# Mutating a minibinder against a MarR family regulator

The target was a MarR family transcriptional regulator from Bacillales.

Target sequence: MLSEYRRIFNEINELFNENNMIYNQGAKKLDEYNLTVQQENMLLYIMGHQGVTVNEIAAKFSITKSAVSQVLAKLEERKLILRKNNPKDRRESFISLGEEGKKYADMIDEADEAFVRKYLSRIEIEDLKQVLQTMKKINGVIKESKELR

Starting binder sequence: LFFIFIRLYHHFKKDYGDNPSYEQLEKTVREAFGSGEDIQEQLEEAREELKRDGKLNYFFVLLEFTVLFYS

The predicted pose of the binder on its target:
């Protein structure tokens, strides 16, 4: 019984890895920015939380404001983000996507659209819904275990 | 969430290939998600799993960190 679960788990992992490699080929243009893991993850966080402050980023990533500012300086240099001063407190800045950051976001949207159009559209929607339902069940089990801890 | 994980795993595989170490996992996780108490606790659980099992499934371990960070 557990050996069957382990076999299925391994096959699922292998398939996800293969799919991710194909997805990343379609998103290859993103690699041209040569961002570090820290730079890219912070950019993606800002993309999902436009208007975020340096203090909020520092709190989320559990690092100093100085460390955040150093990463933001690199992103700003590449025009991936913009800073705007808080009119109520000049020491505080609101962070949003810059001109290149919007292009980065567009490249993500294009990669997602291409993957759906080229591959997922050829699968019956009910099969995709079943995958979604199963993933929700797995996530629920994981979340329940973390909460009990 | 999935895009963030896909990019994180892409970076990890590009940097470290097929035989990563626990120390390389730790460096990647701290660089990506910082050093908060939740992150440190999960790193220790991964270290204990490695001691117990002699190996880690780095794909799922990194996925767990991503879910933890964005939960």
């Amino acid at each position: 019984m557990l050996s069957e679960y382990r076999r299925i788990f391994n096959e699922i992992n292998e398939l996800f890895n293969e799919n991710n490699m194909i997805y990343n080929q379609g998103a290859k243009k993103l690699d041209e920015y040569n961002l570090t893991v820290q730079q890219e993850n912070m950019l993606l966080y800002i993309m999902g939380h436009q208007g975020v402050t340096v203090n909020e980023i520092a709190a989320k990533f559990s690092i100093t404001k100085s460390a955040v500012s150093q990463v933001l300086a690199k992103l700003e240099e590449r025009k991936l983000i913009l800073r705007k001063n808080n009119p109520k407190d000049r020491r505080e800045s609101f962070i949003s996507l810059g001109e290149e950051g919007k292009k980065y976001a567009d490249m993500i949207d294009e990669a997602d659209e291409a993957f759906v159009r080229k591959y997922l559209s050829r699968i019956e929607i009910e099969d995709l819904k079943q995958v979604l339902q199963t993933m929700k069940k797995i996530n629920g089990v994981i979340k329940e275990s973390k909460e009990l801890r | 969430l999935f895009f963030i994980f896909i990019r994180l795993y892409h970076h990890f595989k590009k940097d470290y290939g097929d035989n990563p170490s626990y120390e390389q996992l730790e460096k990647t996780v701290r660089e990506a998600f910082g050093s908060g108490e939740d992150i440190q606790e999960q790193l220790e659980e991964a270290r204990e799993e490695l001691k117990r099992d002699g190996k880690l499934n780095y794909f799922f371990v990194l996925l767990e960190f991503t879910v933890l960070f964005y939960s």

Every complex described here was modelled, and every binding outcome was predicted from those models rather than measured.

## Trial 1: Thr28→Tyr + Ser35→Asn

With Thr28→Tyr + Ser35→Asn, predicted affinity was higher than for the starting design, and this variant became the running best. In binder helix 2, Tyr28 rested against target Val37, which threonine had only grazed. In the following loop, Asn35 replaced faint contacts with a hydrogen bond between its backbone and that of target Phe61. Either the added nonpolar contact or a better anchored loop could have helped.

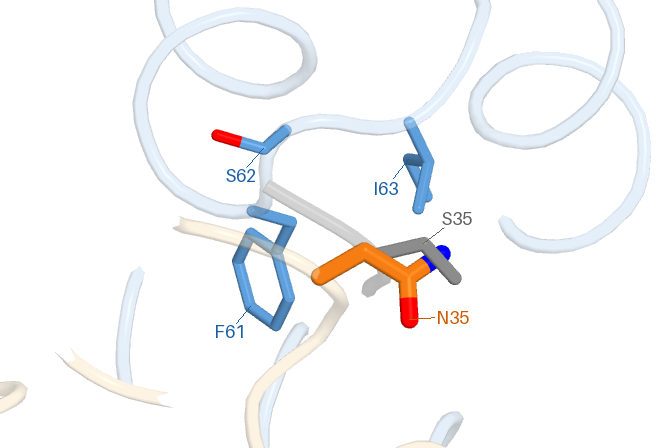
Ser35→Asn, with the old side chain in gray, the new one in orange, and target Phe61, Ser62 and Ile63 in blue. The close-ups each come from a single predicted structure, whose polar contacts are dashed; the discussion ignores those that don't recur across predictions.

## Trial 2: Glu31→Gln + Gly36→Tyr

Glu31→Gln + Gly36→Tyr lowered predicted affinity, so neither mutation was kept. Binder Glu31, in helix 2, had lain against target Val37 and Gln38, whereas the uncharged glutamine hardly reached them. In the loop, Tyr36 only skimmed target Lys60, Phe61 and Ser62, so glycine's flexibility may have been given up for little return.

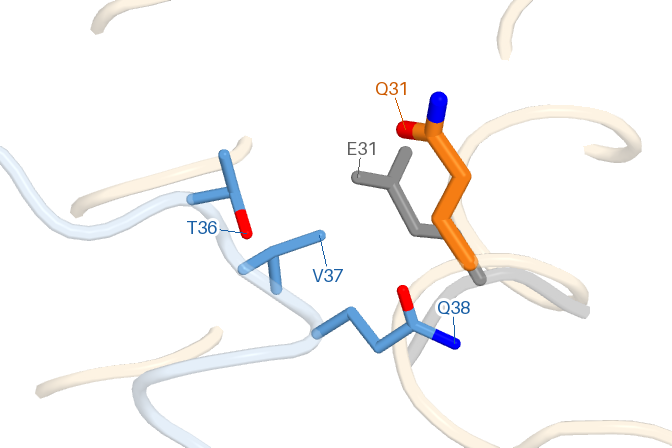
Glu31→Gln beside target Thr36, Val37 and Gln38.

## Trial 3: Ile4→Pro + Glu31→Asp + Leu63→Tyr

After Ile4→Pro + Glu31→Asp + Leu63→Tyr, the modelled interface improved, and all three were carried forward. In binder helix 4, Leu63 had scarcely reached target Met135. Tyrosine fitted against target Met135, Asn139 and Ile142 and hydrogen-bonded to Asn139, its ring and hydroxyl suiting this partly nonpolar, partly polar patch.

That was the likeliest source of the gain, though it was not tested alone. Binder Pro4 preserved the contact with target Leu44, while the shorter Asp31 drew away from target Val37 and Gln38.

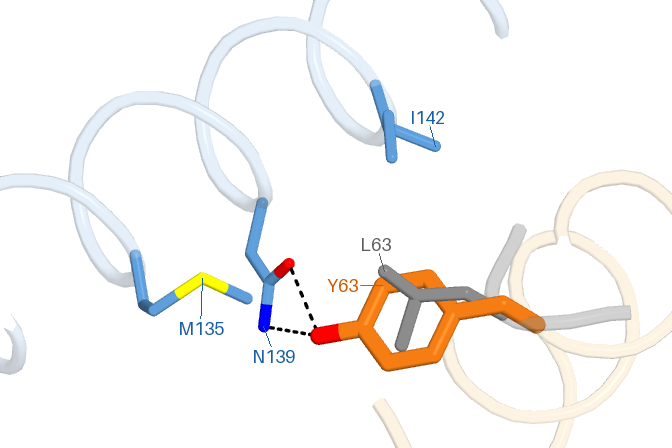
Leu63→Tyr with target Met135, Asn139 and Ile142.

## Trial 4: Ile6→Ser + Tyr28→Phe

Ile6→Ser + Tyr28→Phe left predicted affinity about the same, and the running best stood. In binder helix 1, Ile6 had leaned on target Asn20 and Tyr23, whereas serine hydrogen-bonded to target Asn20 and Asn24, possibly an even trade of packing for polar bonds. Binder Phe28 maintained the contact with target Val37 without a hydroxyl.

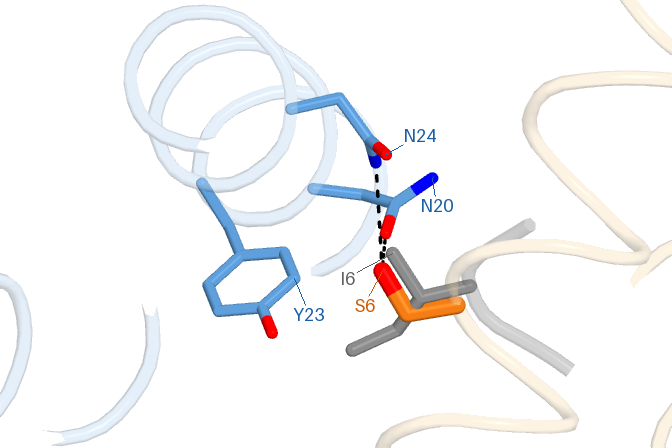
Ile6→Ser near target Asn20, Tyr23 and Asn24.

## Trial 5: Ala32→Leu

With Ala32→Leu alone, the modelled interface deteriorated, so alanine stayed. In helix 2, it already touched target Val37 and formed a backbone hydrogen bond to target Asn41. Leucine kept both and added packing against Asn41. The contacts did not explain the decline, though a larger side chain may have been harder to accommodate so close to the target.

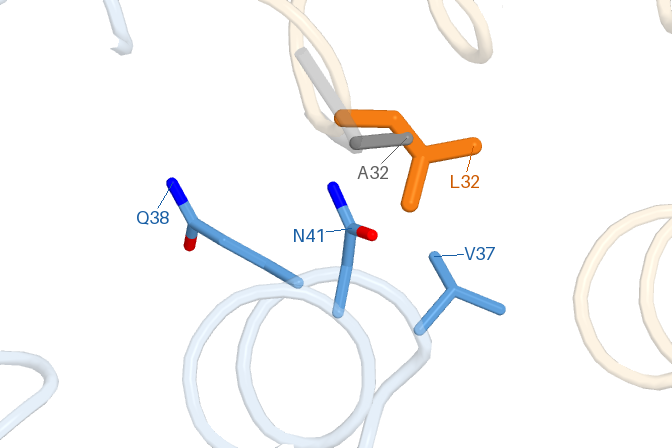
Ala32→Leu beside target Val37, Gln38 and Asn41.

## Trial 6: His10→Lys + Gly36→Ser + Gln42→Leu

His10→Lys + Gly36→Ser + Gln42→Leu made no clear difference to predicted affinity and was not retained. In helix 1, Lys10 formed a salt bridge with target Asp31 where histidine had made a hydrogen bond. In helix 3, Leu42 touched target Lys146 but lost glutamine's hydrogen bond to it, and binder Ser36 stayed peripheral. Binder Arg7 also lost its bond to target Asn24, so gains and losses may have cancelled.

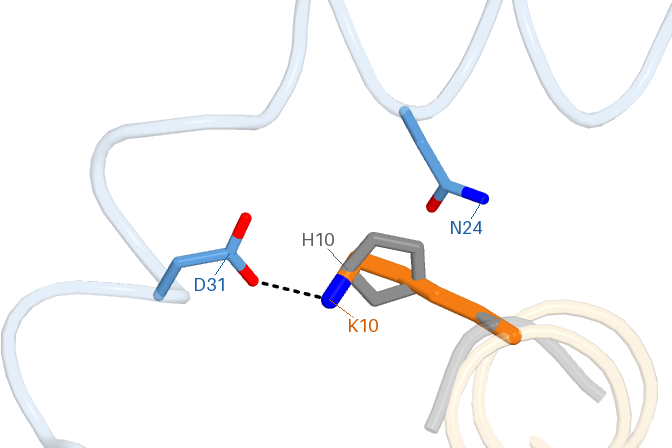
His10→Lys with target Asn24 and Asp31.

## Trial 7: Leu1→Met

Leu1→Met raised predicted affinity and entered the running best. Neither side chain, at the binder's amino terminus, made a lasting contact with the target. The gain belonged to this single mutation, but the contacts offered no reason for it.

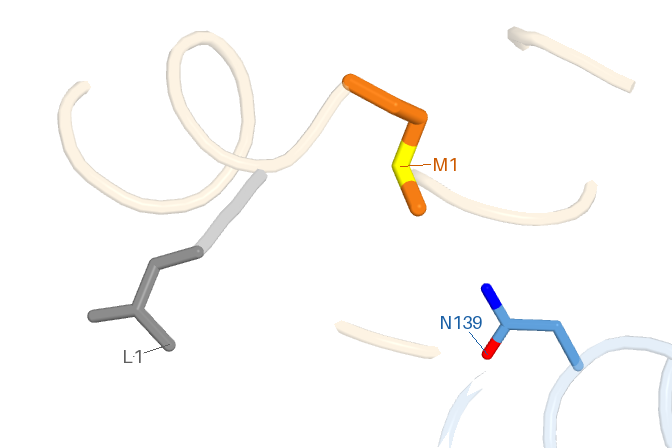
Leu1→Met and target Asn139, with the old binder laid onto the new pose.

## Trial 8: Leu8→Phe + Phe69→Asn

For Leu8→Phe + Phe69→Asn, predicted affinity was lower, and the pair was dropped. Binder Phe69, in helix 4, had nestled against target Lys60 and Phe61, but asparagine retained only the backbone hydrogen bond to Lys60. An aromatic ring suits both another ring and lysine's hydrocarbon stem, and its loss probably outweighed the closer contact of binder Phe8 with target Val37.

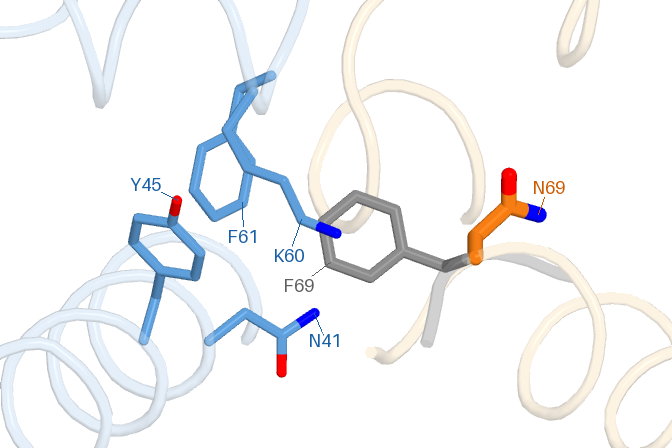
Phe69→Asn among target Asn41, Tyr45, Lys60 and Phe61.

## Trial 9: Phe3→Ile + Asp31→Tyr + Gly34→Phe

When Phe3→Ile + Asp31→Tyr + Gly34→Phe was applied, the modelled interface deteriorated, and none was kept. Binder Tyr31 and Phe34 made extensive new contacts, the latter reaching target Met42, Phe61, Ile63 and Val71. However, Ile3 in helix 1 lost phenylalanine's contact with target Leu30, binder Asn35 lost its backbone bond, and binder Tyr63 left target Met135. The added bulk may have disturbed more useful interactions than it created.

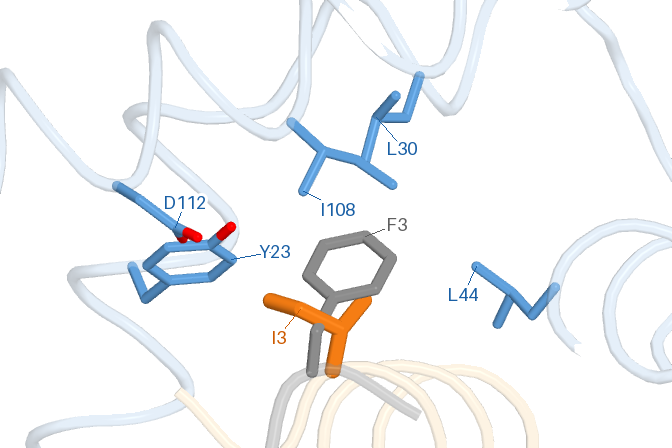
Phe3→Ile with target Tyr23, Leu30, Leu44 and Ile108.

## Trial 10: Gly36→Phe + Tyr63→Phe

Gly36→Phe + Tyr63→Phe gave lower predicted affinity and was set aside. Binder Phe63 still met target Met135 and Ile142 but, lacking the hydroxyl, lost both the hydrogen bond and the packing with Asn139. Binder Phe36 gained a backbone bond to target Phe61. The result suggested that the hydroxyl mattered, although replacing the loop glycine could also have been costly.

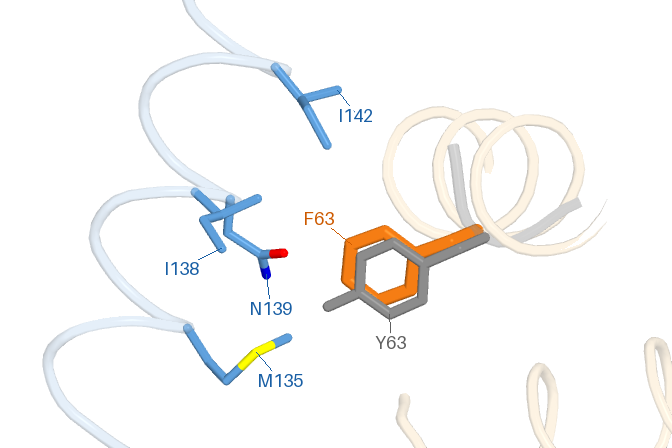
Tyr63→Phe beside target Met135, Ile138, Asn139 and Ile142.

## Trial 11: His10→Arg + Gly34→Met

With His10→Arg + Gly34→Met, predicted affinity was far lower, and the running best was unchanged. Binder His10 had rested on target Asn24, while loop residue Gly34 had brushed target Phe61 and Ile63. The variant could not be placed reliably on the target, so its contacts were unknown. As in trial 9, a larger residue at position 34 accompanied a decline, hinting that the loop needed glycine.

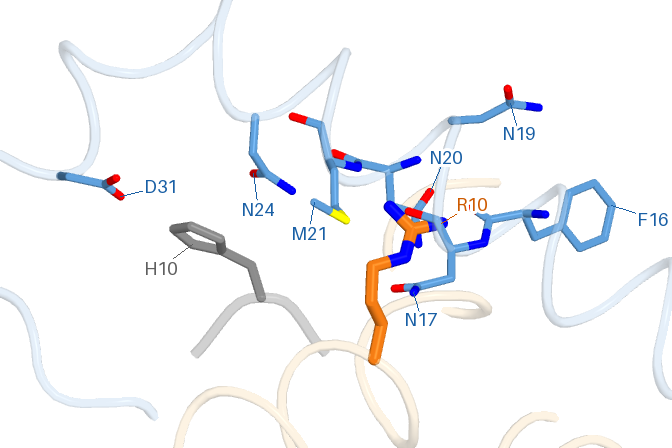
His10→Arg, with the variant laid onto the earlier design's pose, near target Asn20, Asn24 and Asp31.

## Trial 12: His11→Glu + Phe69→Val

Following His11→Glu + Phe69→Val, the modelled interface deteriorated sharply, and both were discarded. Again the binder's position was too uncertain to interpret. His11, in helix 1, had hydrogen-bonded to target Glu40, which a glutamate would be expected to repel. Valine may also have been too short to replace binder Phe69 against target Lys60 and Phe61.

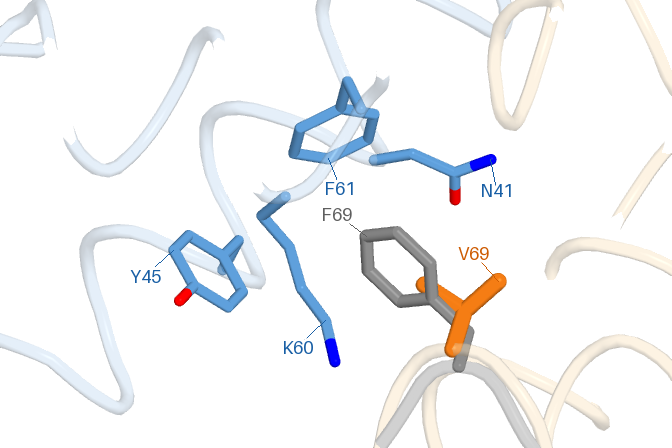
Phe69→Val with target Asn41, Tyr45, Lys60 and Phe61.

## Trial 13: Phe33→Ser

Phe33→Ser by itself made predicted affinity much lower and was rejected. Both residues, at the end of helix 2, made only glancing contact around target Asn41 and Phe61, so the interface contacts did not account for the drop. The ring may instead have supported the binder's own hydrophobic core, a role that small, polar serine would fill poorly.

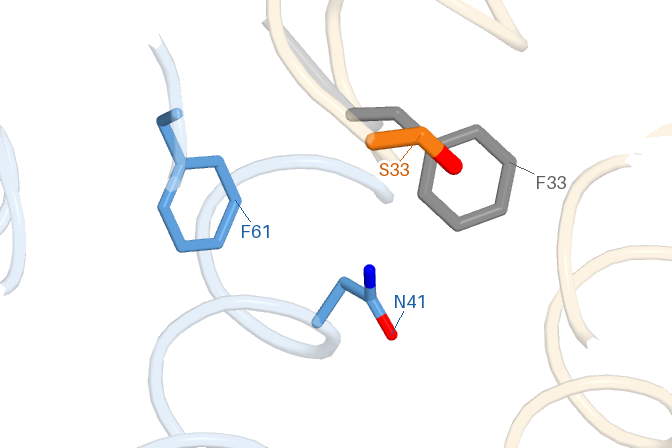
Phe33→Ser near target Asn41 and Phe61.

## Trial 14: Tyr28→Phe + Asp31→Glu

Tyr28→Phe + Asp31→Glu improved the modelled interface and produced the next running best. Longer by one methylene, the restored binder Glu31 again settled against target Val37 and Gln38. Binder Phe28 stayed on that valine, and binder His11 gained contact with target Thr36 and Val37. Since Tyr28→Phe had been part of a neutral pair in trial 4, glutamate's reach was the more plausible cause.

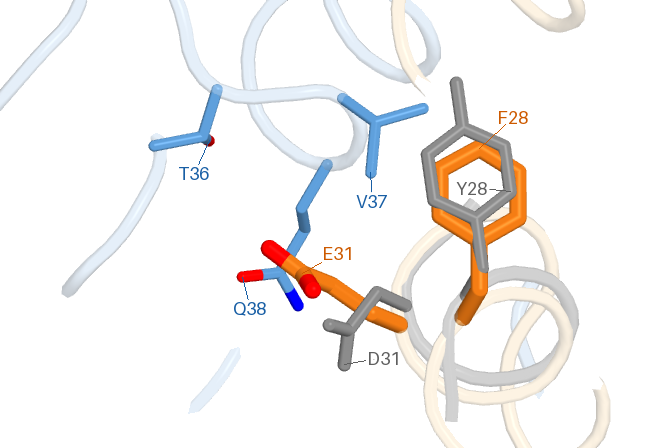
Asp31→Glu and Tyr28→Phe beside target Thr36, Val37 and Gln38.

## Trial 15: Leu8→Val + Phe28→Thr

Leu8→Val + Phe28→Thr brought higher predicted affinity, and both were carried forward. In helix 1, Val8 sat against target Val37, which leucine had only grazed, while the restored Thr28 largely withdrew from it. Binder Tyr70 also gained contact with target Tyr45. Covering Val37 from helix 1 may have made a ring at binder position 28 unnecessary.

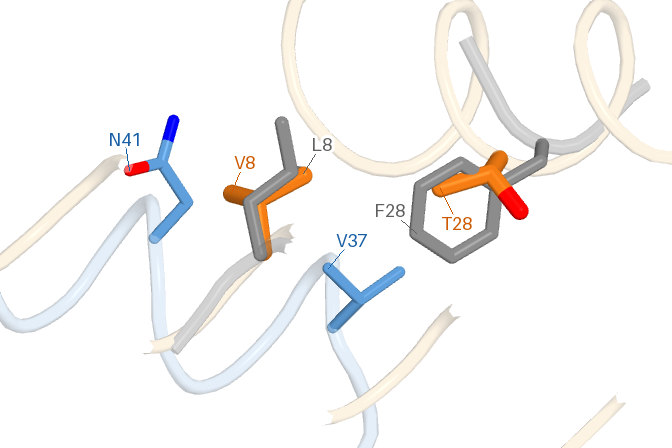
Leu8→Val and Phe28→Thr with target Val37 and Asn41.

## Trial 16: Arg7→His + Phe69→Val

After Arg7→His + Phe69→Val, predicted affinity was far lower, and neither was adopted. Arg7, in helix 1, had formed salt bridges with target Asp31 and Glu40, hydrogen-bonded to Asn24 and lain along Leu30. The shorter, mostly neutral histidine reached only Glu40. Binder Val69 kept its backbone bond but lost the packing against target Lys60 and Phe61, so both mutations probably contributed.

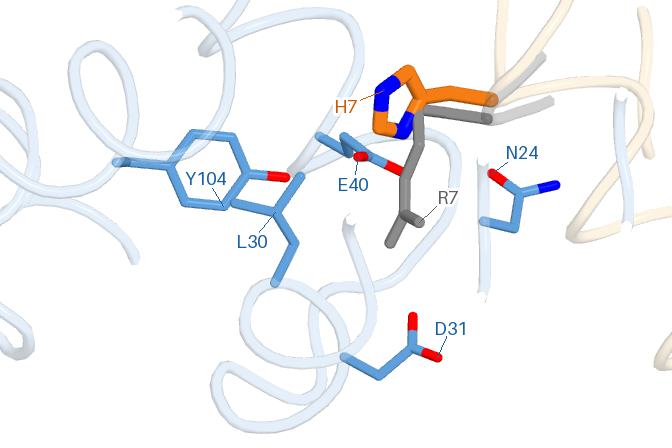
Arg7→His among target Asn24, Leu30, Asp31, Glu40 and Tyr104.

## Trial 17: Glu31→Asp + Tyr70→Trp

With Glu31→Asp + Tyr70→Trp, predicted affinity held roughly steady, and the running best remained. In helix 4, Trp70 gave up tyrosine's hydrogen bonds to target Asn41 and spread across target Leu44 and Tyr45. The broader nonpolar surface may have compensated for those bonds and for binder Asp31 slipping away from target Val37.

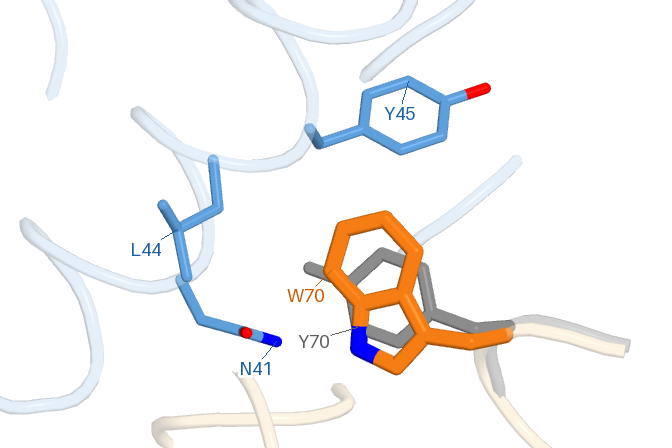
Tyr70→Trp beside target Asn41, Leu44 and Tyr45.

## Trial 18: Arg7→Glu + Phe60→Leu

Under Arg7→Glu + Phe60→Leu, the modelled interface deteriorated greatly, and the pair was discarded. Binder Glu7 put a negative charge beside target Asp31 and Glu40, turning salt bridges into likely repulsion. In helix 4, Leu60 made no lasting contact where phenylalanine had reached target Phe9 and Ile142. The cost of charge reversal could not be separated from that of the lost ring.

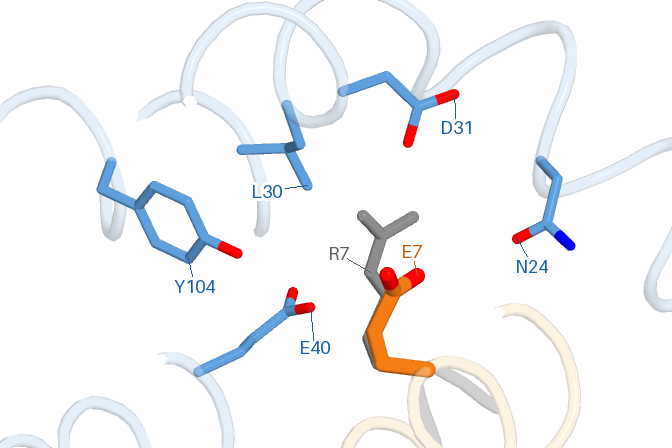
Arg7→Glu with target Asn24, Leu30, Asp31, Glu40 and Tyr104.

## Trial 19: His11→Val

His11→Val lowered predicted affinity, so histidine was retained. It had hydrogen-bonded to target Glu40 and rested against target Thr36 and Val37. Valine, shorter and without a polar side chain, made only marginal contact. This single mutation suggested that histidine's reach, its hydrogen bond or both were useful, in keeping with trial 12.

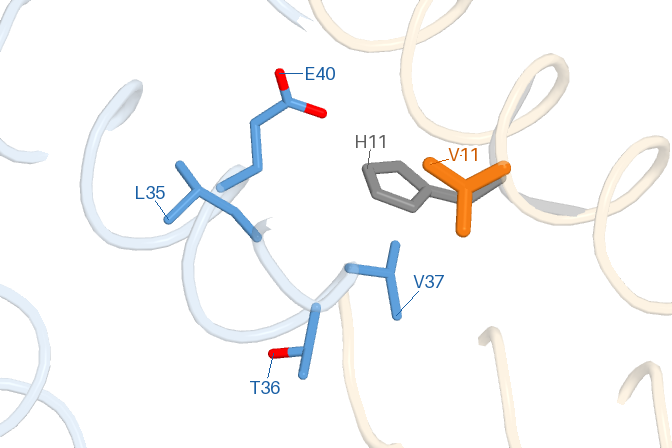
His11→Val near target Leu35, Thr36, Val37 and Glu40.

## The final design

The best design overall came from trial 15, and its predicted affinity was far higher than that of the start. It carried Leu1→Met + Ile4→Pro + Leu8→Val + Ser35→Asn + Leu63→Tyr, with positions 28 and 31 back at their starting residues.

Final binder sequence: MFFPFIRVYHHFKKDYGDNPSYEQLEKTVREAFGNGEDIQEQLEEAREELKRDGKLNYFFVLYEFTVLFYS

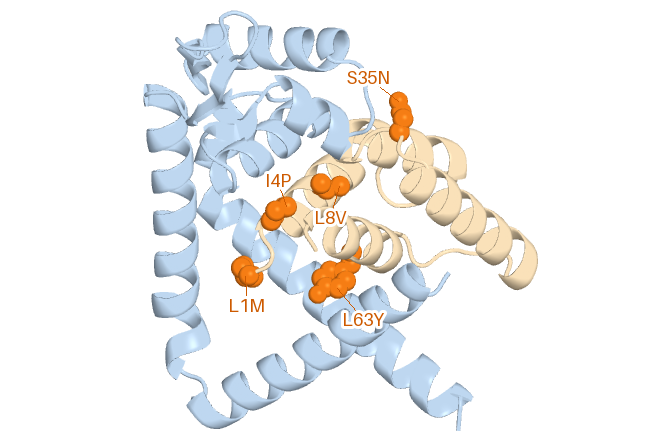
The final complex, with the target in pale blue, the binder in pale orange and side chains that differ from the start as orange spheres.

## What this target wants from a binder

Binder helices 1 and 4 carried most of the modelled interface. In helix 1, the predictions favored a long, positive side chain at position 7, facing target Asp31 and Glu40, and histidine at 11, bonding to the same glutamate. Around these, binder Phe3 covered target Tyr23, Leu30, Leu44 and Ile108, and the compact Val8 met target Val37.

In helix 4, they favored aromatic residues: Phe60 against target Phe9 and Ile142, Tyr63 bonding to target Asn139, and Phe69 against target Lys60 and Phe61. Position 70 appeared to accept tyrosine or tryptophan. Elsewhere in the binder, they favored Met1, a small Ala32, Phe33, and a loop with Asn35 between glycines.

The predictions argued against acidic or shorter residues at binder positions 7 and 11, removing the rings at 3, 33, 60 or 69, and adding bulk at 32, 34 or 36. Only the effects at positions 1, 11, 32 and 33 were isolated by single mutations, so the other preferences remained inferences from combined changes.